# A nanobody against a Flavobacterium SMI1/KNR4 family protein

The target is an SMI1/KNR4 family protein from Flavobacterium.

Target sequence: MKKIEFRKIDFSYGSLSEEKIIYAYGLDYDSLNEKHKSLFQIAWQGWTVQEVQLIINESKNLTGKEIYDYVVPGTELTISVDKDYAYFFDWKTPQEEEDFKWTFNEFIDFMEAFKDFISKNRPTD

Starting nanobody, numbered sequentially along its chain: EVQLVESGGGLVQAGGSLRLSCVASGITISKRAMAWYRQPPGNERDWVATISTNGTEYADSVKGRFTVSRDNAKNTLYLQMNSLEPEDTATYYCWDVRFRIWGQGTLVTVSS

This is the structural model for those sequences.
């Protein structure tokens, strides 16, 4: 696993309400490099332990030639998982090559670490 | 071999409706991210809609008029197009994000 760092991100920009801060959970952009450019889109306010765990479970249940695709809501990022690899794509551009892939184990390690980060940083309510 | 075959296009008057089909073979479409694109005459392909395991997304120009769905038993992706406008005239393609595979397209012509 590359040293990608997670970050709780203030998404309240443009909000008229000062009583509620809108947070997203994603990555520290300074920890990313050009080969991971699609990961810049992973930040989403809807990330929960349960949502990340669902992706992990669906991925681990894959057999044979099965493929599981997850599109991060409000973004163009698609995570396409088979038993061997996870592929990271921008789904909006039909000419675009896949940006990068991780081995299945690298992907699961990343998602487990992301889940742990969310668990420690998301309010319990 | 993975193939996508679109059908259901034709000539329709403005305000009308069509349902396009995309039949997949060589892959199972359940749990996949798939999309519809269209190519107006003399122009580049434009994104129309995407369906995935966790929802659907639509281009602003088609929101409220077009609906994507799939029938996993028939391995078929659908695009229901309502309230068609002449600007919707295009060849419509389905697309599998993972394999970057296009069908041959189906022509929709909307007359004024």
């Amino acid at each position: 696993m590359k040293k990608i760092e997670f970050r709780k991100i203030d998404f309240s920009y443009g909000s008229l309400s000062e009583e509620k801060i809108i947070y997203a959970y994603g990555l520290d952009y300074d920890s990313l490099n050009e080969k991971h450019k699609s990961l810049f889109q992973i930040a989403w306010q809807g990330w929960t332990v349960q949502e990340v765990q669902l992706i992990i479970n669906e991925s681990k249940n894959l057999t044979g030639k099965e493929i599981y695709d997850y599109v991060v809501p409000g973004t163009e990022l698609t995570i396409s998982v088979d038993k061997d690899y996870a592929y990271f794509f921008d789904w909006k551009t039909p000419q675009e090559e896949e940006d990068f892939k991780w081995t299945f184990n690298e992907f699961i390690d990343f998602m487990e670490a992301f889940k742990d980060f969310i668990s420690k940083n998301r309010p319990t309510d | 071999e993975v193939q996508l075959v679109e059908s259901g296009g034709g000539l329709v008057q403005a305000g009308g409706s069509l349902r396009l089909s995309c039949v997949a073979s060589g892959i199972t479409i359940s749990k996949r991210a798939m999309a519809w694109y269209r190519q107006p005459p003399g122009n580049e392909r434009d994104w129309v809609a995407t369906i995935s395991t966790n929802g659907t997304e639509y281009a602003d120009s088609v929101k409220g008029r077009f609906t994507v769905s799939r029938d996993n038993a028939k391995n078929t992706l659908y695009l229901q197009m309502n309230s068609l406008e002449p600007e919707d005239t295009a060849t419509y393609y389905c697309w599998d994000v993972r394999f970057r595979i296009w069908g041959q397209g189906t022509l929709v012509t909307v007359s004024s």

All structures and outcomes described here are computed, and none has been measured.

## The CDR loops and the target's strands

Once T53D, V97S, R98L and F99Y are introduced, the starting nanobody, our template, becomes a far weaker binder in prediction. The candidate has no reliable pose, so we can only see what it gives up. In the template, Arg98 of CDR3 lies against the target's Ile67, Tyr87 and Phe89, hydrogen-bonds to Ser80 and forms a salt bridge with Asp82. Leucine cannot make those polar links, and serine offers less nonpolar surface than Val97 did to the target's Thr78, Phe89 and Trp91.

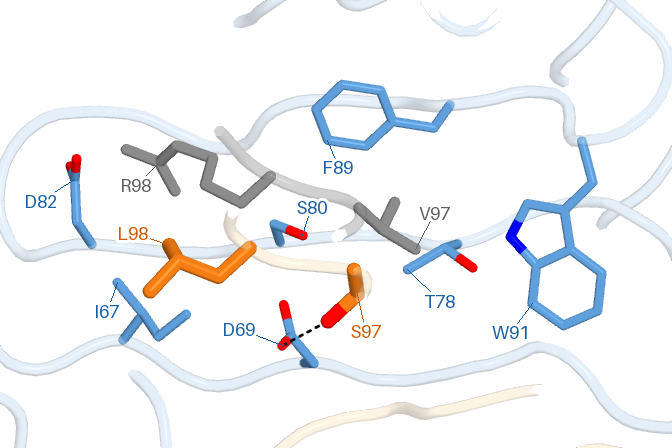
R98L and V97S near the target's Ser80, Asp82, Phe89 and Trp91, with old side chains gray, new ones orange and target residues blue. Here and below, any dashes link polar atoms that lie close in one sampled model; some don't hold up in repeat predictions, and the text doesn't count them.

Benchmarked against the template, the candidate with R32K, A33K, S52R and R98Q ranks far lower for predicted binding. It also fails to settle into a pose. Glutamine lacks the charge to pair with the target's Asp82, and long cations may fit poorly where the small Ala33 and Ser52 touched the target's Asp69 and Val71.

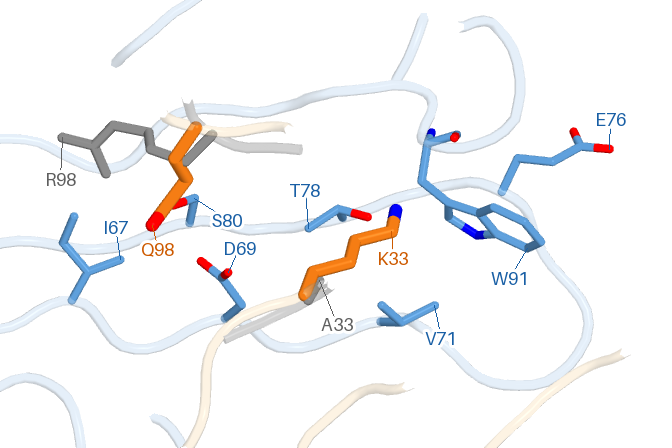
R98Q and A33K, laid onto the template's pose, near the target's Asp69, Val71 and Ser80.

Predicted binding under N54D, W95S and R100V is impaired. In CDR2, Asp54 still touches the target's Tyr70 but loses asparagine's hydrogen bond to the Val71 backbone and sits near the like charge of Glu51. The neighboring binder Thr53 loses its contacts too. In CDR3, Ser95 gives up tryptophan's packing on the target's Pro94, and Val100 only grazes Gln95, where arginine engaged Glu96 and Glu97.

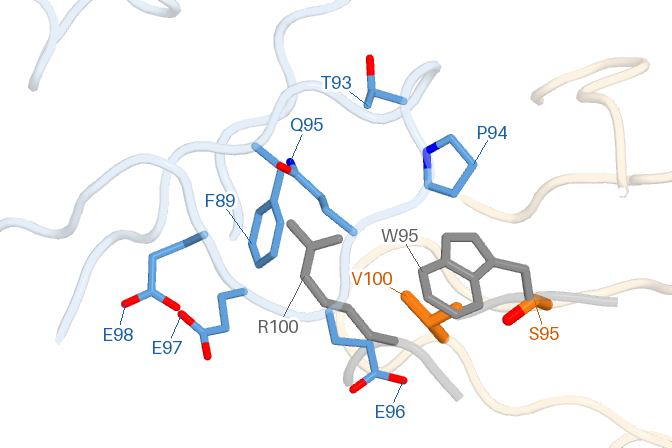
R100V and W95S beside the target's Pro94, Gln95, Glu96 and Glu97.

## CDR1 and the target's Ile67 to Asp69

With K31G, R32K, N54G and R98L in place, the binder is predicted to underperform the template by a wide margin. No dependable pose emerges. The template's Lys31 in CDR1 pairs with the target's Glu58, rests on Tyr68 and makes a backbone-to-backbone hydrogen bond with Asp69. Glycine removes that side chain and may loosen the loop, while the polar links of the binder's Asn54 and Arg98 go as well.

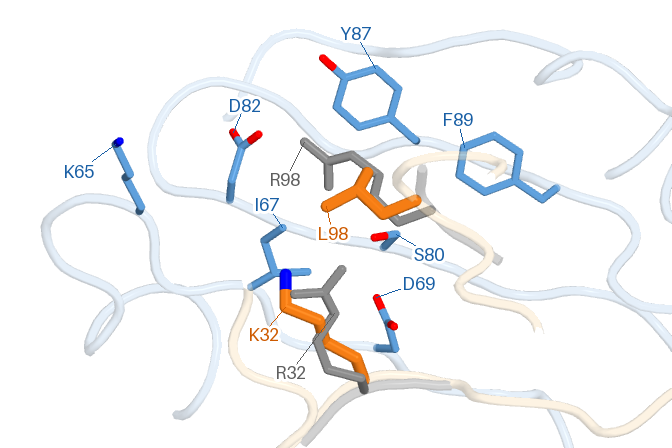
R98L and R32K, laid onto the template's pose, near the target's Ile67, Asp69, Ser80 and Asp82.

When K31G, R32K and E57K are introduced into the template, predicted binding declines sharply. The pose is unresolved even with the binder's Arg98 intact. Its Glu57 only brushed the target's Gly74, and lysine keeps the charge with which Arg32 met the target's Asp69. That makes the loss of Lys31 my main suspect, although it is not tested alone.

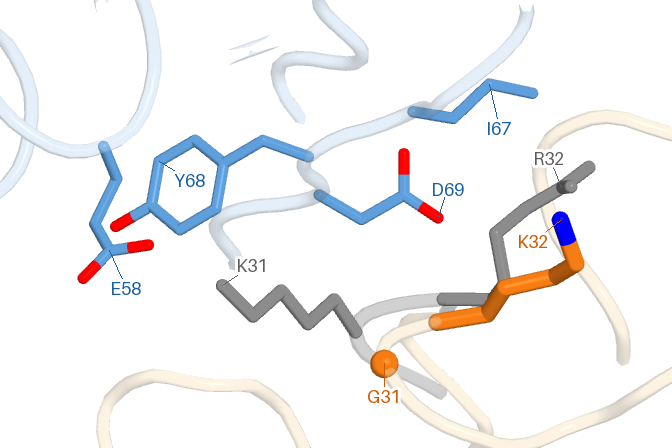
K31G and R32K beside the target's Glu58, Ile67, Tyr68 and Asp69.

Once R32S, T53V and R98P are introduced, the modelled binder becomes much weaker. The model cannot place it with confidence. The binder loses the cations that paired with the target's Asp69 and Asp82, proline may distort CDR3, and valine lacks the hydroxyl that Thr53 offered to the target's Asp69 backbone.

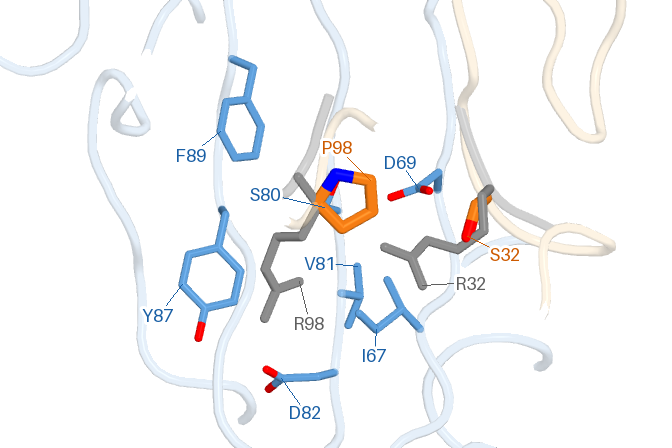
R98P and R32S near the target's Ile67, Asp69, Ser80 and Asp82.

Benchmarked against the template, the K31Y, S52Y, R98M and R100Y candidate ranks far lower in computed binding. Again there is no trustworthy pose. It strips three positive charges from a binder facing an acidic surface, including the partners of the target's Glu58 and Asp82. A tyrosine in place of Ser52 may also crowd the target's Val71.

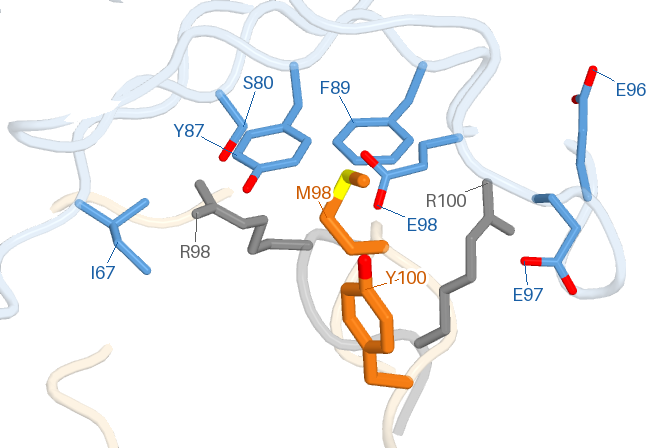
R98M and R100Y, laid onto the template's pose, near the target's Ser80, Tyr87, Glu96 and Glu97.

## CDR2 and the target's Tyr68 to Val71

Under T53I and N54K, binding is expected to be impaired. Ile53 stays on the target's Tyr68, and Lys54 stays on Tyr70 while gaining a salt bridge with Glu51. But the hydrogen bonds to the target's Asp69 and Val71 backbones disappear, as does the binder's Ser52 contact with Val71. The new ion pair apparently cannot make up for these losses.

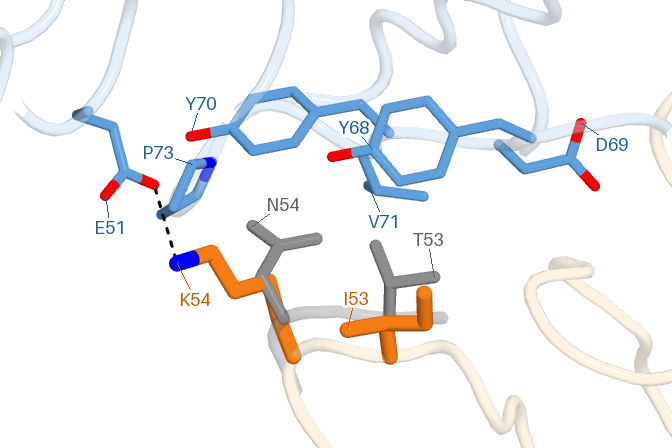
N54K and T53I beside the target's Glu51, Tyr68, Tyr70 and Val71.

With R32W, N54V, W95L and V97I in place, the binder appears in the model to fall far short of the template. Its pose is uncertain. Hydrophobic side chains cannot reproduce Arg32's salt bridge to the target's Asp69 or an asparagine's hydrogen bond to the target's Val71 backbone. Leucine also offers the target's Pro94 less surface than Trp95 did.

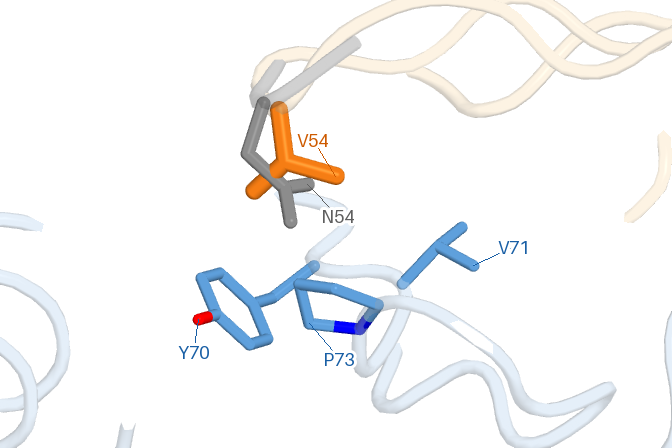
N54V, laid onto the template's pose, near the target's Tyr70, Val71 and Pro73.

## The surface around the target's Val71 and Trp91

When T28S and A33L are introduced into the template, predicted binding improves. Binder position 28 makes no lasting contact either way. Leu33 keeps alanine's packing and backbone hydrogen bond with the target's Asp69 and now reaches Val71 and Trp91. Elsewhere, the binder's Lys31 adds packing on Glu58, while its Ser52 and Val97 slip off Val71 and Thr78. Better filling of a nonpolar patch is a plausible explanation, though the mutations are not separated. This candidate becomes the template.

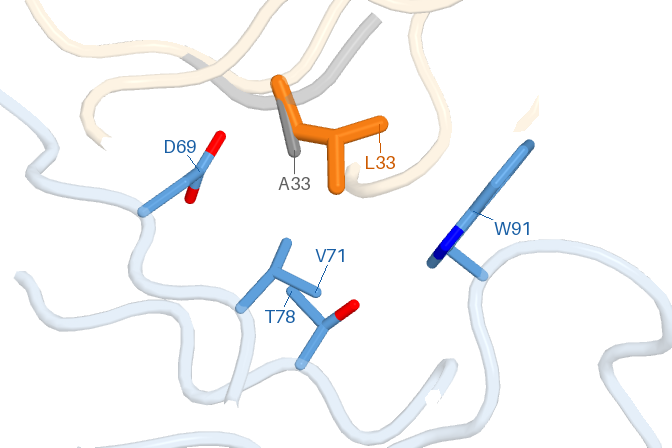
A33L beside the target's Asp69, Val71, Thr78 and Trp91.

Once L33M and F99L are introduced, the binder is predicted to become weaker. Met33 keeps leucine's contacts and adds the target's Thr78, but Leu99 leaves the target's Ile67, on which phenylalanine rested. The binder's Arg32 and Arg100 lose salt bridges to the target's Asp69 and Asp99, and its Lys31 no longer packs on Glu58. The extra reach may come at the cost of how the loops sit.

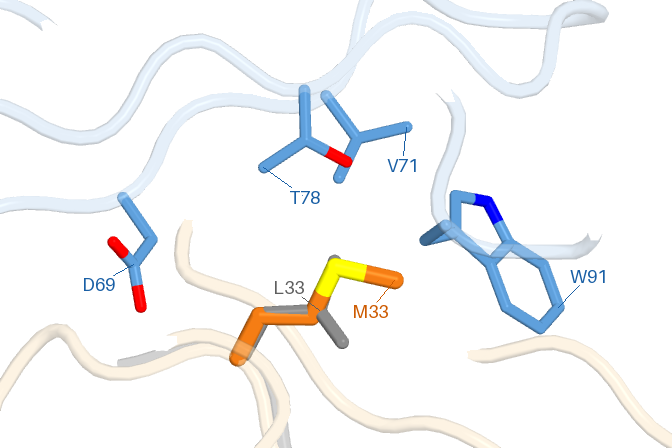
L33M beside the target's Asp69, Val71, Thr78 and Trp91.

Benchmarked against the template, the G55M and F99L candidate ranks about equally for predicted binding. Met55 covers the target's Val71 and Trp91, where glycine made no steady contact, and the binder's Glu57 joins it on Trp91. However, Leu99 only skims the target's Ile67, and the binder's Thr53 lets go of Tyr68 and Asp69. Gains and losses seem to cancel, and the template is unchanged.

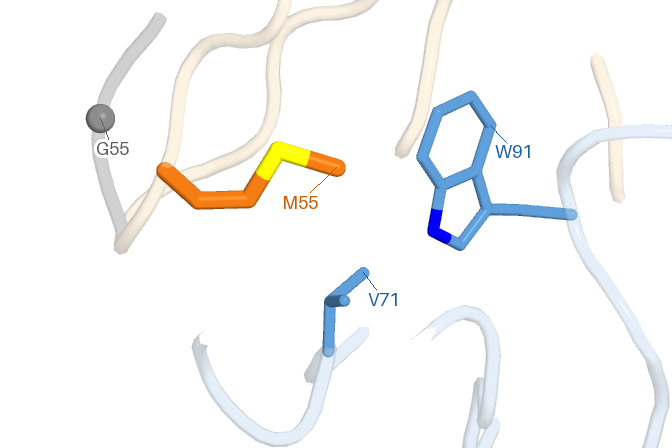
G55M beside the target's Val71 and Trp91.

Computed binding under R32K, T53P, G55M and V97K is improved. Met55 packs on the target's Val71, which the binder's Leu33 vacates. Lys97 keeps valine's contact with the target's Phe89 but not Trp91, and the binder's Trp95 and Trp102 settle onto Pro94. Lys32 and Pro53 stay on the target's Ile67 and Tyr68, but both lose their predecessors' polar links to Asp69. With so much lost, the contacts do not fully explain the gain. Added charge near an acidic loop or a stiffer CDR2 might contribute. All four mutations enter the template.

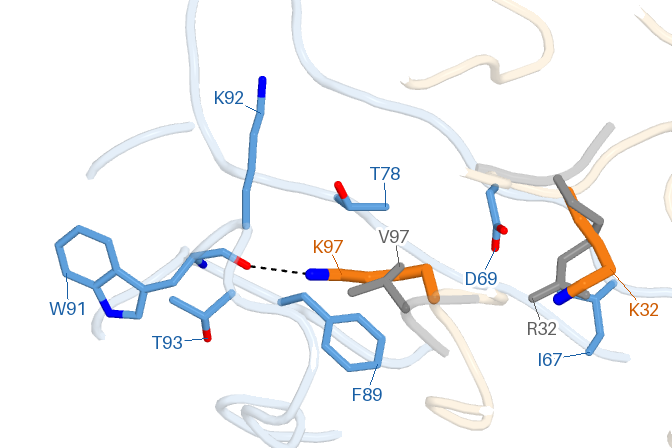
V97K and R32K near the target's Ile67, Asp69, Phe89 and Trp91.

## CDR3 and the rim of the interface

With R98M and R100K in place, the binder is expected to underperform the template. Met98 still lies along the target's Ile67, Ser80 and Tyr87, but the hydrogen bond to Ser80 and the salt bridge to Asp82 are gone. Lys100 pairs with the target's Glu97 while surrendering arginine's broader contact with Gln95 and Glu96. The result suggests that packing alone is not enough at binder position 98, although position 100 may share the blame.

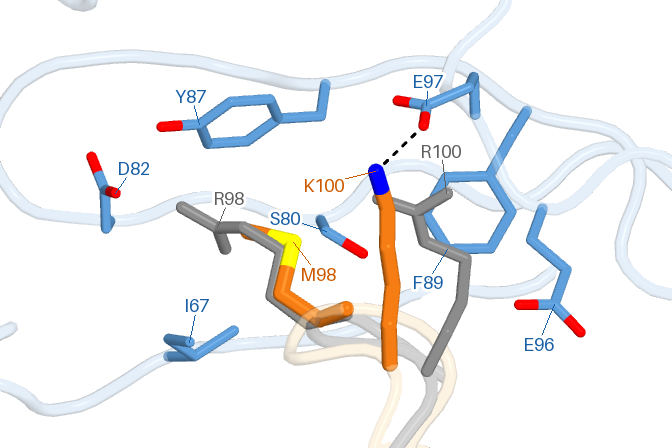
R98M and R100K near the target's Ser80, Asp82, Tyr87 and Glu97.

When G26R and K97E are introduced into the template, modelled binding declines steeply. No clear pose remains. The binder's Gly26 only brushed the target's Lys65, and arginine would bring a like charge toward it. Glu97 reverses the binder's charge beside the target's Phe89, near the acidic loop containing Glu96. Either could be responsible.

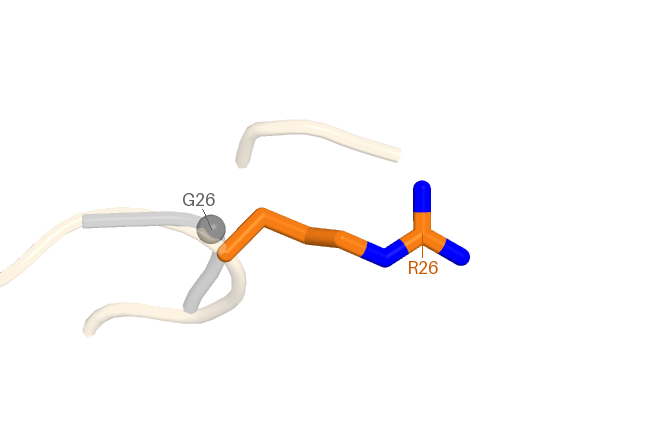
G26R, laid onto the template's pose, with no target residue near enough to draw.

Once G26A, P53Q, N54R and R98P are introduced, the nanobody becomes a much weaker binder by prediction. It cannot be positioned reliably. Proline again removes Arg98's links to the target's Ser80 and Asp82, while CDR2 loses both Pro53, which rested on the target's Tyr68, and Asn54, which bonded to the Val71 backbone.

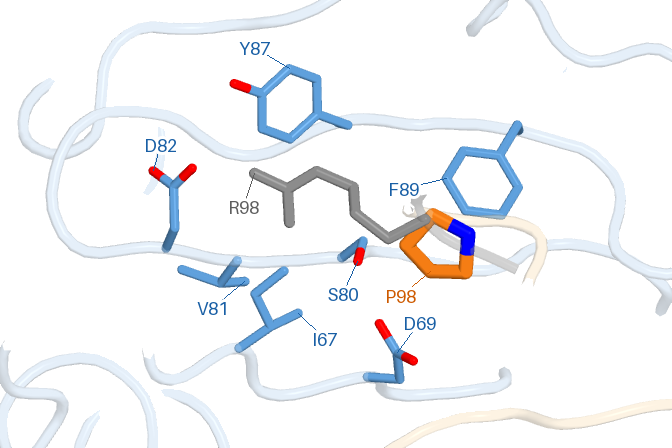
R98P near the target's Ile67, Ser80, Asp82 and Tyr87.

Benchmarked against the template, the S52A, F99L and R100Y candidate ranks higher for predicted binding. Ala52, like serine, scarcely reaches the target's Val71, and this time Leu99 holds the contact with Ile67. Tyr100 rests on the target's Glu96, giving up arginine's contacts with Gln95 and Glu97. No new contact accounts for the improvement, which may instead reflect how the loops are shaped. All three mutations are kept.

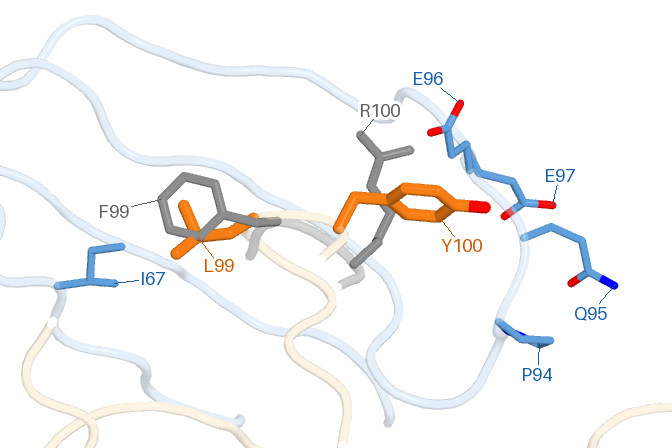
R100Y and F99L near the target's Ile67, Gln95, Glu96 and Glu97.

## The whole interface

This last template is the best design overall, with a confident modelled interface and far better predicted binding than the start. It carries T28S, R32K, A33L, S52A, T53P, G55M, V97K, F99L and R100Y. In its final model, Lys32 does pair with the target's Asp69, and Lys97 hydrogen-bonds to Thr93 and the Asp90 backbone.

Final sequence: EVQLVESGGGLVQAGGSLRLSCVASGISISKKLMAWYRQPPGNERDWVATIAPNMTEYADSVKGRFTVSRDNAKNTLYLQMNSLEPEDTATYYCWDKRLYIWGQGTLVTVSS

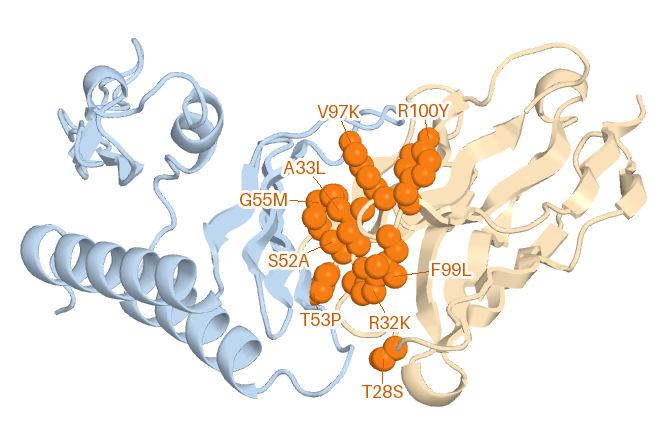
The final complex, with the target pale blue, the binder pale orange and the mutated side chains as orange spheres.

The predictions favor a binder that sets long, positive side chains against this target's acidic residues: Lys31 for Glu58, lysine or arginine at 32 for Asp69, and Arg98 for Ser80 and Asp82. They also favor keeping the hydrogen bonds from the binder's 31 and 33 backbones to the target's Asp69, and from Asn54 to the Val71 backbone. Every candidate that replaces the binder's Lys31, Asn54 or Arg98 fares worse, though always alongside other mutations.

Around these polar links, the favored design covers the target's Val71 and Trp91 with Leu33, Met55 and the framework's Trp47, its Pro94 with Trp95 and Tyr37, and its Ile67 with Leu99. Lys97 suits a site offering both the target's Phe89 ring and backbone oxygens, while binder position 100 can do without a charge. The predictions argue against acidic residues at binder positions 54 and 97, bulky ones at 52, and trading the established polar links for hydrophobic bulk.